# Designing an antibody against a Microbacterium RNA methyltransferase

An arginine sits in a loop at this site on a Microbacterium RNA methyltransferase, near strands bearing acidic side chains and helices bearing nonpolar ones. The binder is an antibody Fv. All structures and outcomes here come from computation, not experiment.

Target, possibly a single domain: MLENPRSPRVRAVAKLTKRSARTETGLFLLEGPQAVREALSYRPEAIVELFATPTAWDKHGDLRQAAAGADVRFEYVTEFVLAAMADTVTPQGVVAVARQTPTSVREIFAASPRLVAICEEVRDPGNLGTIIRAADATGADAVVLTGRTVDLYNPKVVRSTTGSLFHLPVSVGGELADVVERAHAAGLQVVAADVKGDD

Starting antibody: VH: QVQLKESGPGLVQPSQTLSLTCTVSGFSLTDYGVNWVRQATGRGLEWMGGVWYSGNTKYNSALKSRLTITRDTSKSQVFLKMHSLQSEDTATYYCAREGTLDGIGPFGMDAWGQGTTVTVSS VL: DIQMTQSPASLSASLGETVTIECRASEDVYNYLAWYQQKPGKSPQLLIYNAKNLHTGVPSRFSGSGSGTQYSLKINSLQSEDVASYFCQHYRRQPWTFGGGTKLELK

Numbering is sequential along each chain. Antibody residues are marked VH or VL, and unmarked residues belong to the target. Initially, VH Trp52 and VH Glu98 meet that arginine, Arg73, while CDR-H3 rests against the helices. Each variant is compared with the working design, the best so far.

## Glutamate in place of VH Asp31 and of VH Trp52

Would this variant be preferred over the starting design?

Prediction: No, they bind about equally, so the starting design stays. In CDR-H1, VH Glu31 makes a backbone hydrogen bond to Arg9, which aspartate only grazed. In CDR-H2, VH Glu52 still lies against Arg73 and adds a salt bridge. The new polar contacts may merely offset losing tryptophan's broad ring.

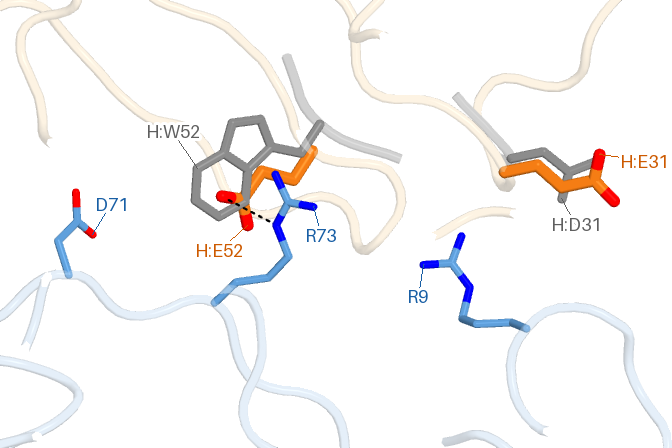
Glutamates at VH 31 and 52 near Arg9, Asp71 and Arg73, with old side chains gray, new ones orange and target residues blue. These views use one predicted model apiece and draw its polar contacts as dashes; some don't hold up in repeat predictions, and the text doesn't count them.

## Leucine in place of VH Asp102, glutamate in place of VH Pro106

For binding, is this variant an improvement or a regression?

Prediction: An improvement, and it becomes the working design. In CDR-H3, VH Asp102 only brushed Pro8, Arg9 and Ala12, whereas leucine nestles against Ala21, Glu24 and Thr25. VH Pro106 lay against Arg99, whereas glutamate forms a salt bridge with Arg73.

The antibody also shifts: VH Ser54 and VH Asn56 gain hydrogen bonds to Glu75, and VH Ile104 reaches Leu16, though VH Phe107 leaves Thr25. Nonpolar packing, charge pairing and the new pose could all contribute.

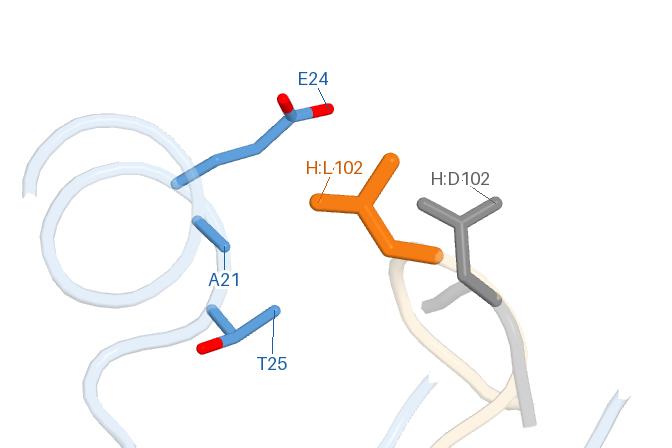
VH Leu102 near Ala21, Glu24 and Thr25, with the old binder overlaid on the new pose.

## Phenylalanine in place of VL Tyr30, glutamine in place of VL Tyr32

What do these CDR-L1 changes do to affinity?

Prediction: They raise it, and both enter the working design. VL Phe30 rests on Glu45, as tyrosine did without a hydroxyl bond. The slimmer VL Gln32 preserves both the hydrogen bond to Glu45's backbone and the packing against Arg99. These unchanged contacts leave the gain unexplained.

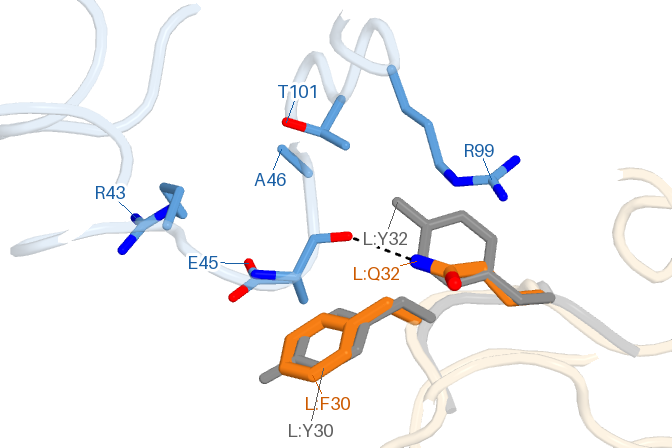
VL Phe30 and VL Gln32 near Glu45, Arg99 and Thr101.

## Asparagine in place of VH Asp31, alanine in place of VL Tyr91

Would this variant be favored for engaging the target?

Prediction: No, the working design binds far better, and the variant has no reliable pose. VH Asp31 touched Pro8 and bonded through its backbone to Arg9, so its charge may suit that basic neighborhood. VL Tyr91 hardly reached Arg99, but its ring might support neighboring loops.

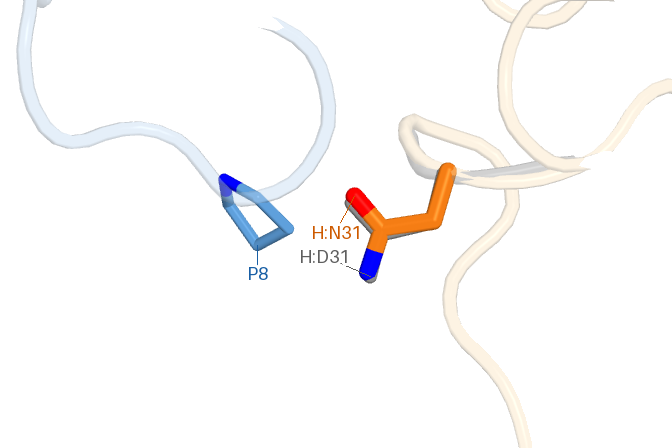
VH Asn31 near Pro8, overlaid on the earlier pose.

## Tyrosine in place of VH Leu102 and of VH Phe107

Do these tyrosines advance binding or set it back?

Prediction: A large setback, leaving the placement uncertain. Tyrosine may be too bulky for VH Leu102's spot beside Ala21, Glu24 and Thr25. At VH 107, it adds a polar hydroxyl to a ring that lay against nonpolar Leu27.

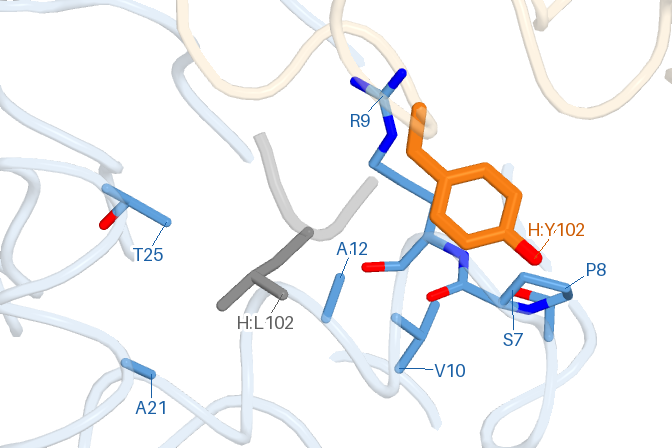
VH Tyr102 overlaid on the earlier pose, near Pro8, Arg9, Ala21 and Thr25.

## Glutamine in place of VH Leu102, leucine in place of VL Phe30

How does affinity respond to this pair?

Prediction: It falls sharply, and no dependable pose emerges. Glutamine puts a polar amide where leucine packed against the helix around Thr25, while VL Leu30 lacks the flat ring that covered Glu45. Either could be responsible.

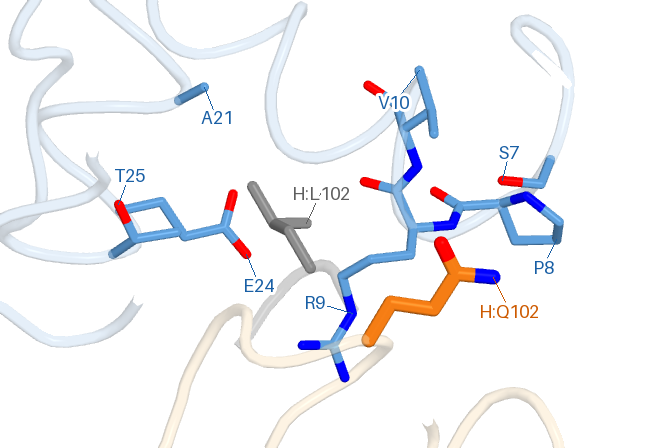
VH Gln102 overlaid on the earlier pose, near Ala21, Glu24 and Thr25.

## Tyrosine in place of VH Trp52, aspartate in place of VL Gln32

Would this variant be preferred over the working design?

Prediction: No, it fares far worse and cannot be placed with confidence. Tyrosine offers Arg73 a smaller ring than tryptophan. Aspartate is shorter than glutamine and cannot donate a side-chain hydrogen bond to Glu45's backbone.

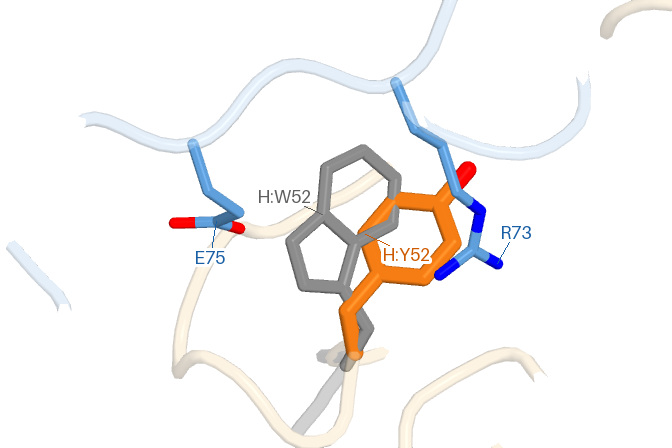
VH Tyr52 overlaid on the earlier pose, near Arg73 and Glu75.

## Tyrosine in place of VH Ile104, threonine in place of VL Arg92

Is binding better or worse with this pair?

Prediction: Much worse, with no trustworthy pose. VH Ile104 sat among Ala12, Val13, Leu16, Thr25 and Leu27, a largely nonpolar patch that tyrosine may overcrowd. In CDR-L3, threonine removes a long, positive side chain that lay against acidic Glu45.

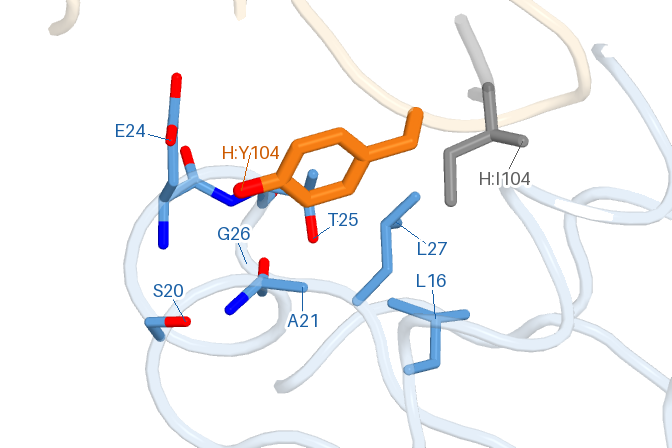
VH Tyr104 overlaid on the earlier pose, near Leu16, Thr25 and Leu27.

## Tyrosine in place of VH Trp52, glutamine in place of VH Leu102

What does this combination do to affinity?

Prediction: It reduces it greatly, and the pose is unresolved. Packing may suffer both at Arg73 and around Thr25. Each change has appeared in another weak variant, but never alone, so their effects remain entangled.

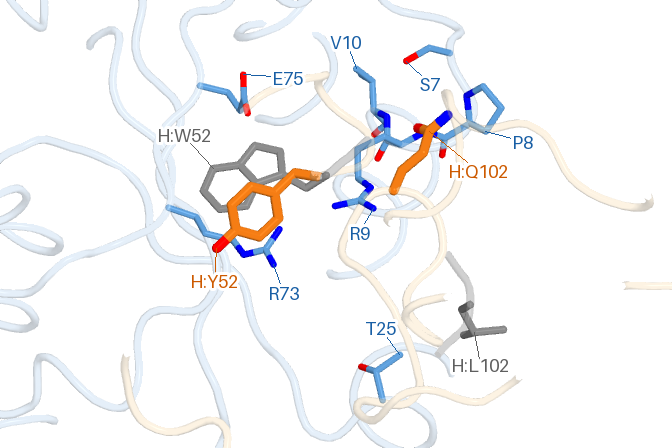
VH Tyr52 and VH Gln102 overlaid on the earlier pose, near Arg73, Glu75 and Thr25.

## Threonine in place of VH Lys58, valine in place of VH Ile104

Would this variant engage the target better?

Prediction: No, far less well. VH Thr58 loses lysine's salt bridge with Asp71 and finds no stable partner. VH Val104, one carbon smaller than isoleucine, retains Ala12 and Leu27 but loses Val13, Leu16 and Thr25. Contacts with Leu2 and Pro8 also disappear, as does VH Asn56's bond to Glu75. Both positions may need their reach.

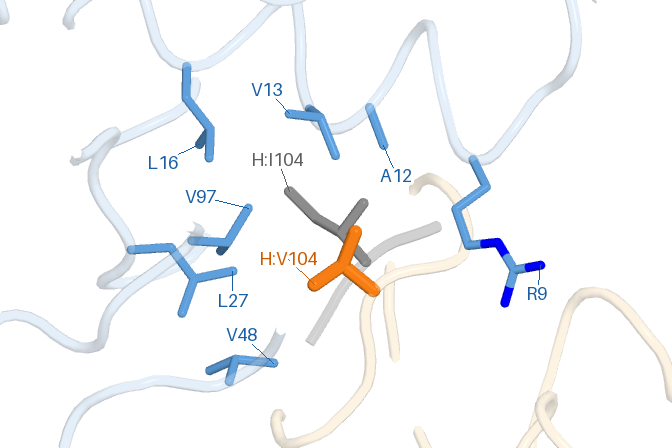
VH Val104 near Ala12, Val13, Leu16 and Leu27.

## Lysine in place of VH Asp31, tyrosine in place of VH Trp52

Is this variant a gain or a loss for binding?

Prediction: A large loss, without a credible pose. Lysine reverses the charge beside Pro8 and Arg9, where the arginine could repel it. Tyrosine again shrinks the ring facing Arg73, making it a recurring suspect.

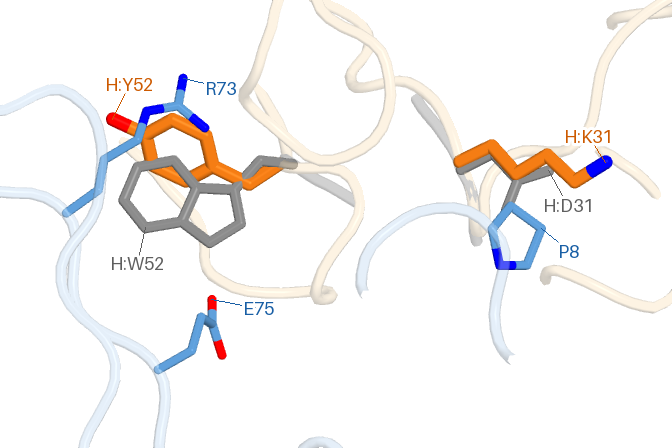
VH Lys31 and VH Tyr52 overlaid on the earlier pose, near Pro8, Arg73 and Glu75.

## Isoleucine in place of VH Leu102, leucine in place of VH Gly103

What happens to affinity with these neighboring changes?

Prediction: It stays about level, and the working design is kept. VH Ile102 holds Thr25 but gives up Ala21 and Glu24. VH Leu103 keeps glycine's backbone bond to Arg9 and adds packing on Pro8. Elsewhere, VH Glu106 gains a salt bridge with Arg9, while VH Phe107 leaves Leu27. Gains and losses seem to cancel.

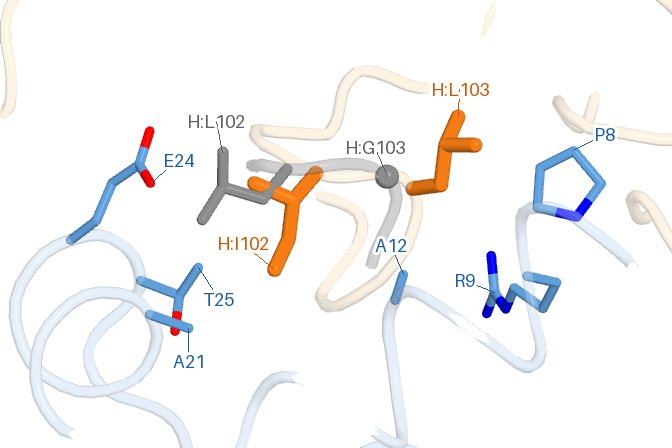
VH Ile102 and VH Leu103 near Pro8, Arg9 and Thr25.

## Methionine in place of VH Tyr53, histidine in place of VH Ser54

Would these CDR-H2 changes be favored?

Prediction: No, the working design binds much better, and the variant's position is uncertain. VH Tyr53 lay against Leu2, Arg9 and Glu49 and hydrogen-bonded to Glu49, a bond methionine's side chain cannot supply. Histidine may crowd the spot where little VH Ser54 bonded to Glu75.

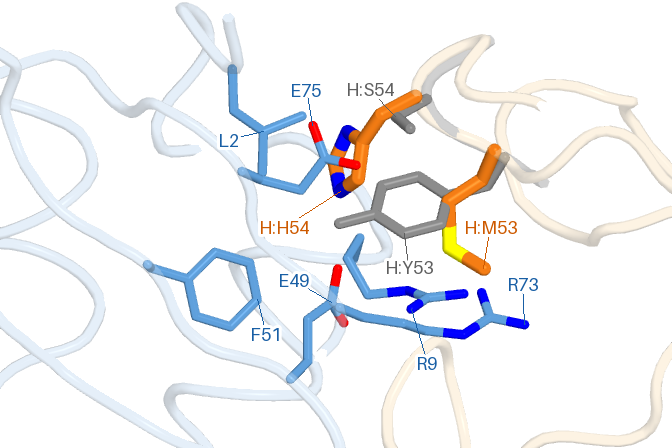
VH Met53 and VH His54 overlaid on the earlier pose, near Arg9, Glu49 and Glu75.

## Lysine in place of VH Ser54, phenylalanine in place of VH Leu102

For binding, is this an improvement or a regression?

Prediction: A large regression. VH Lys54 replaces serine's hydrogen bond to Glu75 with a salt bridge and also bonds to Phe74's backbone. However, VH Phe102 touches Ala12 instead of Ala21, Glu24 and Thr25. The pose moves, and VH Asn56 loses its bond to Glu75. The new charge pair apparently cannot compensate for the altered fit.

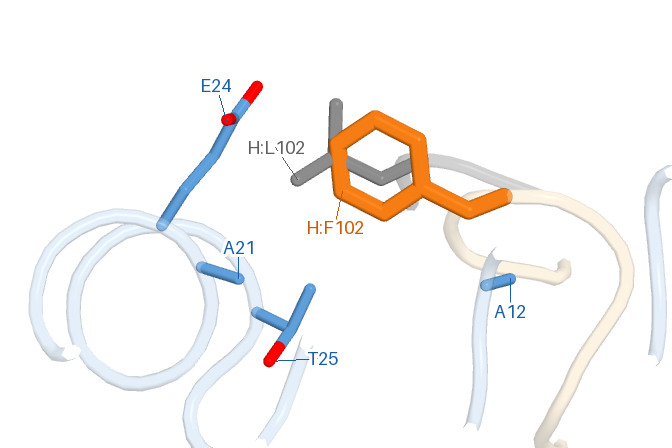
VH Phe102 near Ala12, Ala21, Glu24 and Thr25.

## Glutamate in place of VH Trp52, proline in place of VH Glu106

What does relocating the glutamate do to affinity?

Prediction: Little, so the working design stays. VH Pro106 rests on Arg73 but loses the salt bridge there and the backbone bond to Arg99. VH Glu52 keeps tryptophan's contact with Arg73 and adds its own salt bridge. Arg73 may accept an acidic partner from either loop.

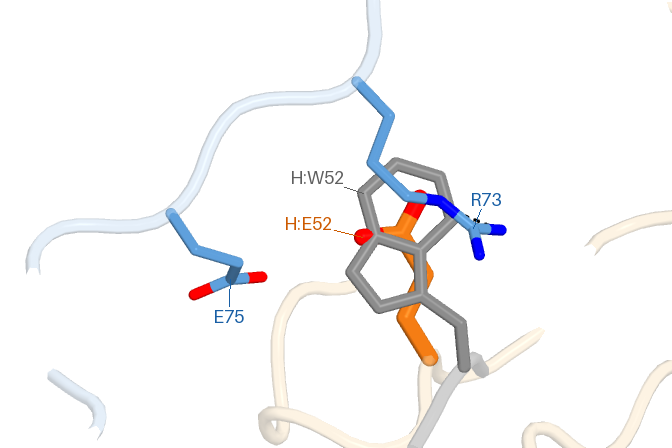
VH Glu52 near Arg73 and Glu75.

## Tyrosine in place of VH Leu102, arginine in place of VL Phe30

Would this variant outdo the working design in binding?

Prediction: No, it falls far behind and yields no convincing pose. An aromatic ring again replaces the leucine beside Ala21 and Thr25, perhaps fitting poorly. Arginine could in principle pair with Glu45, but it removes the ring resting there and adds positive charge near VL Arg92.

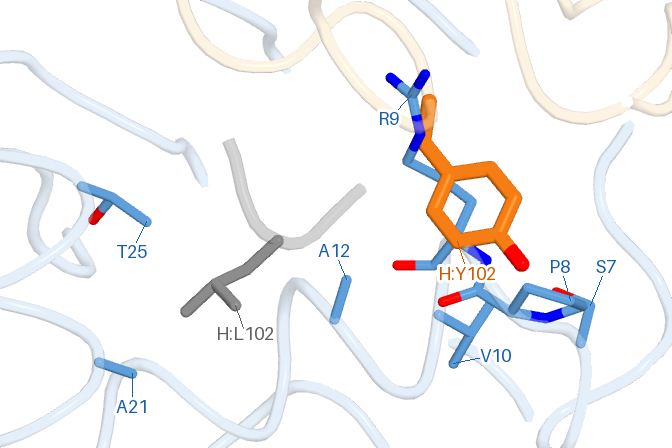
VH Tyr102 overlaid on the earlier pose, near Arg9, Ala21 and Thr25.

## Proline in place of VH Trp52, glutamate in place of VL Gln32

Does binding improve or regress here?

Prediction: It regresses steeply, with the pose in doubt. Proline offers Arg73 neither a broad face nor a negative charge, and may distort CDR-H2. Glutamate matches glutamine's size but, like aspartate, lacks the amide donor suited to Glu45's backbone.

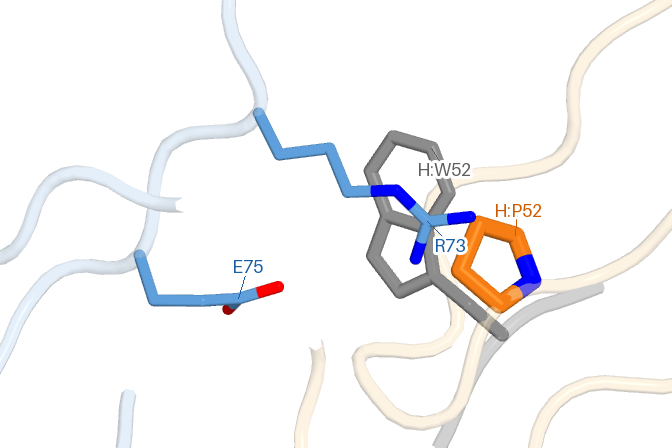
VH Pro52 overlaid on the earlier pose, near Arg73 and Glu75.

## What this target wants from a binder

The best design carries VH Leu102, VH Glu106, VL Phe30 and VL Gln32. It has a confidently modelled interface and is predicted to bind far better than the start.

Final antibody: VH: QVQLKESGPGLVQPSQTLSLTCTVSGFSLTDYGVNWVRQATGRGLEWMGGVWYSGNTKYNSALKSRLTITRDTSKSQVFLKMHSLQSEDTATYYCAREGTLLGIGEFGMDAWGQGTTVTVSS VL: DIQMTQSPASLSASLGETVTIECRASEDVFNQLAWYQQKPGKSPQLLIYNAKNLHTGVPSRFSGSGSGTQYSLKINSLQSEDVASYFCQHYRRQPWTFGGGTKLELK

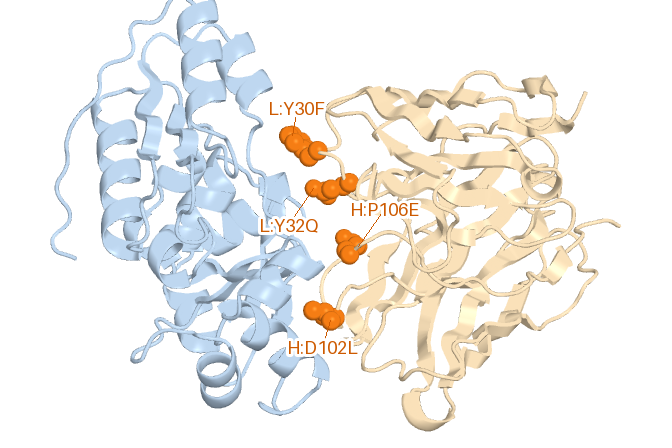
The whole final complex, target pale blue and antibody pale orange, with changed side chains as orange spheres.

Changes always came in pairs, so preferences at single positions are inferences. Against the helices, the predictions favor medium-sized aliphatic side chains: isoleucine at VH 104 and leucine, or possibly isoleucine, at VH 102. VH Leu101 and VH Phe107 extend that packing onto Thr25 and Leu27.

Around Arg73, they favor acids at VH 98 and at VH 106 or 52, with tryptophan otherwise at VH 52. They also favor an acid at VH 31 near Arg9, tyrosine at VH 53 for Glu49, small polar residues at VH 54 and 56 for Glu75, and lysine at VH 58 for Asp71. Glu45 suits VL Phe30, VL Gln32 and VL Arg92.

The predictions argue against aromatics or glutamine at VH 102, resizing VH Ile104, tyrosine or proline at VH 52, bulk at VH 54 and acids at VL 32. An added salt bridge does not guarantee better predicted binding when the surrounding fit changes too.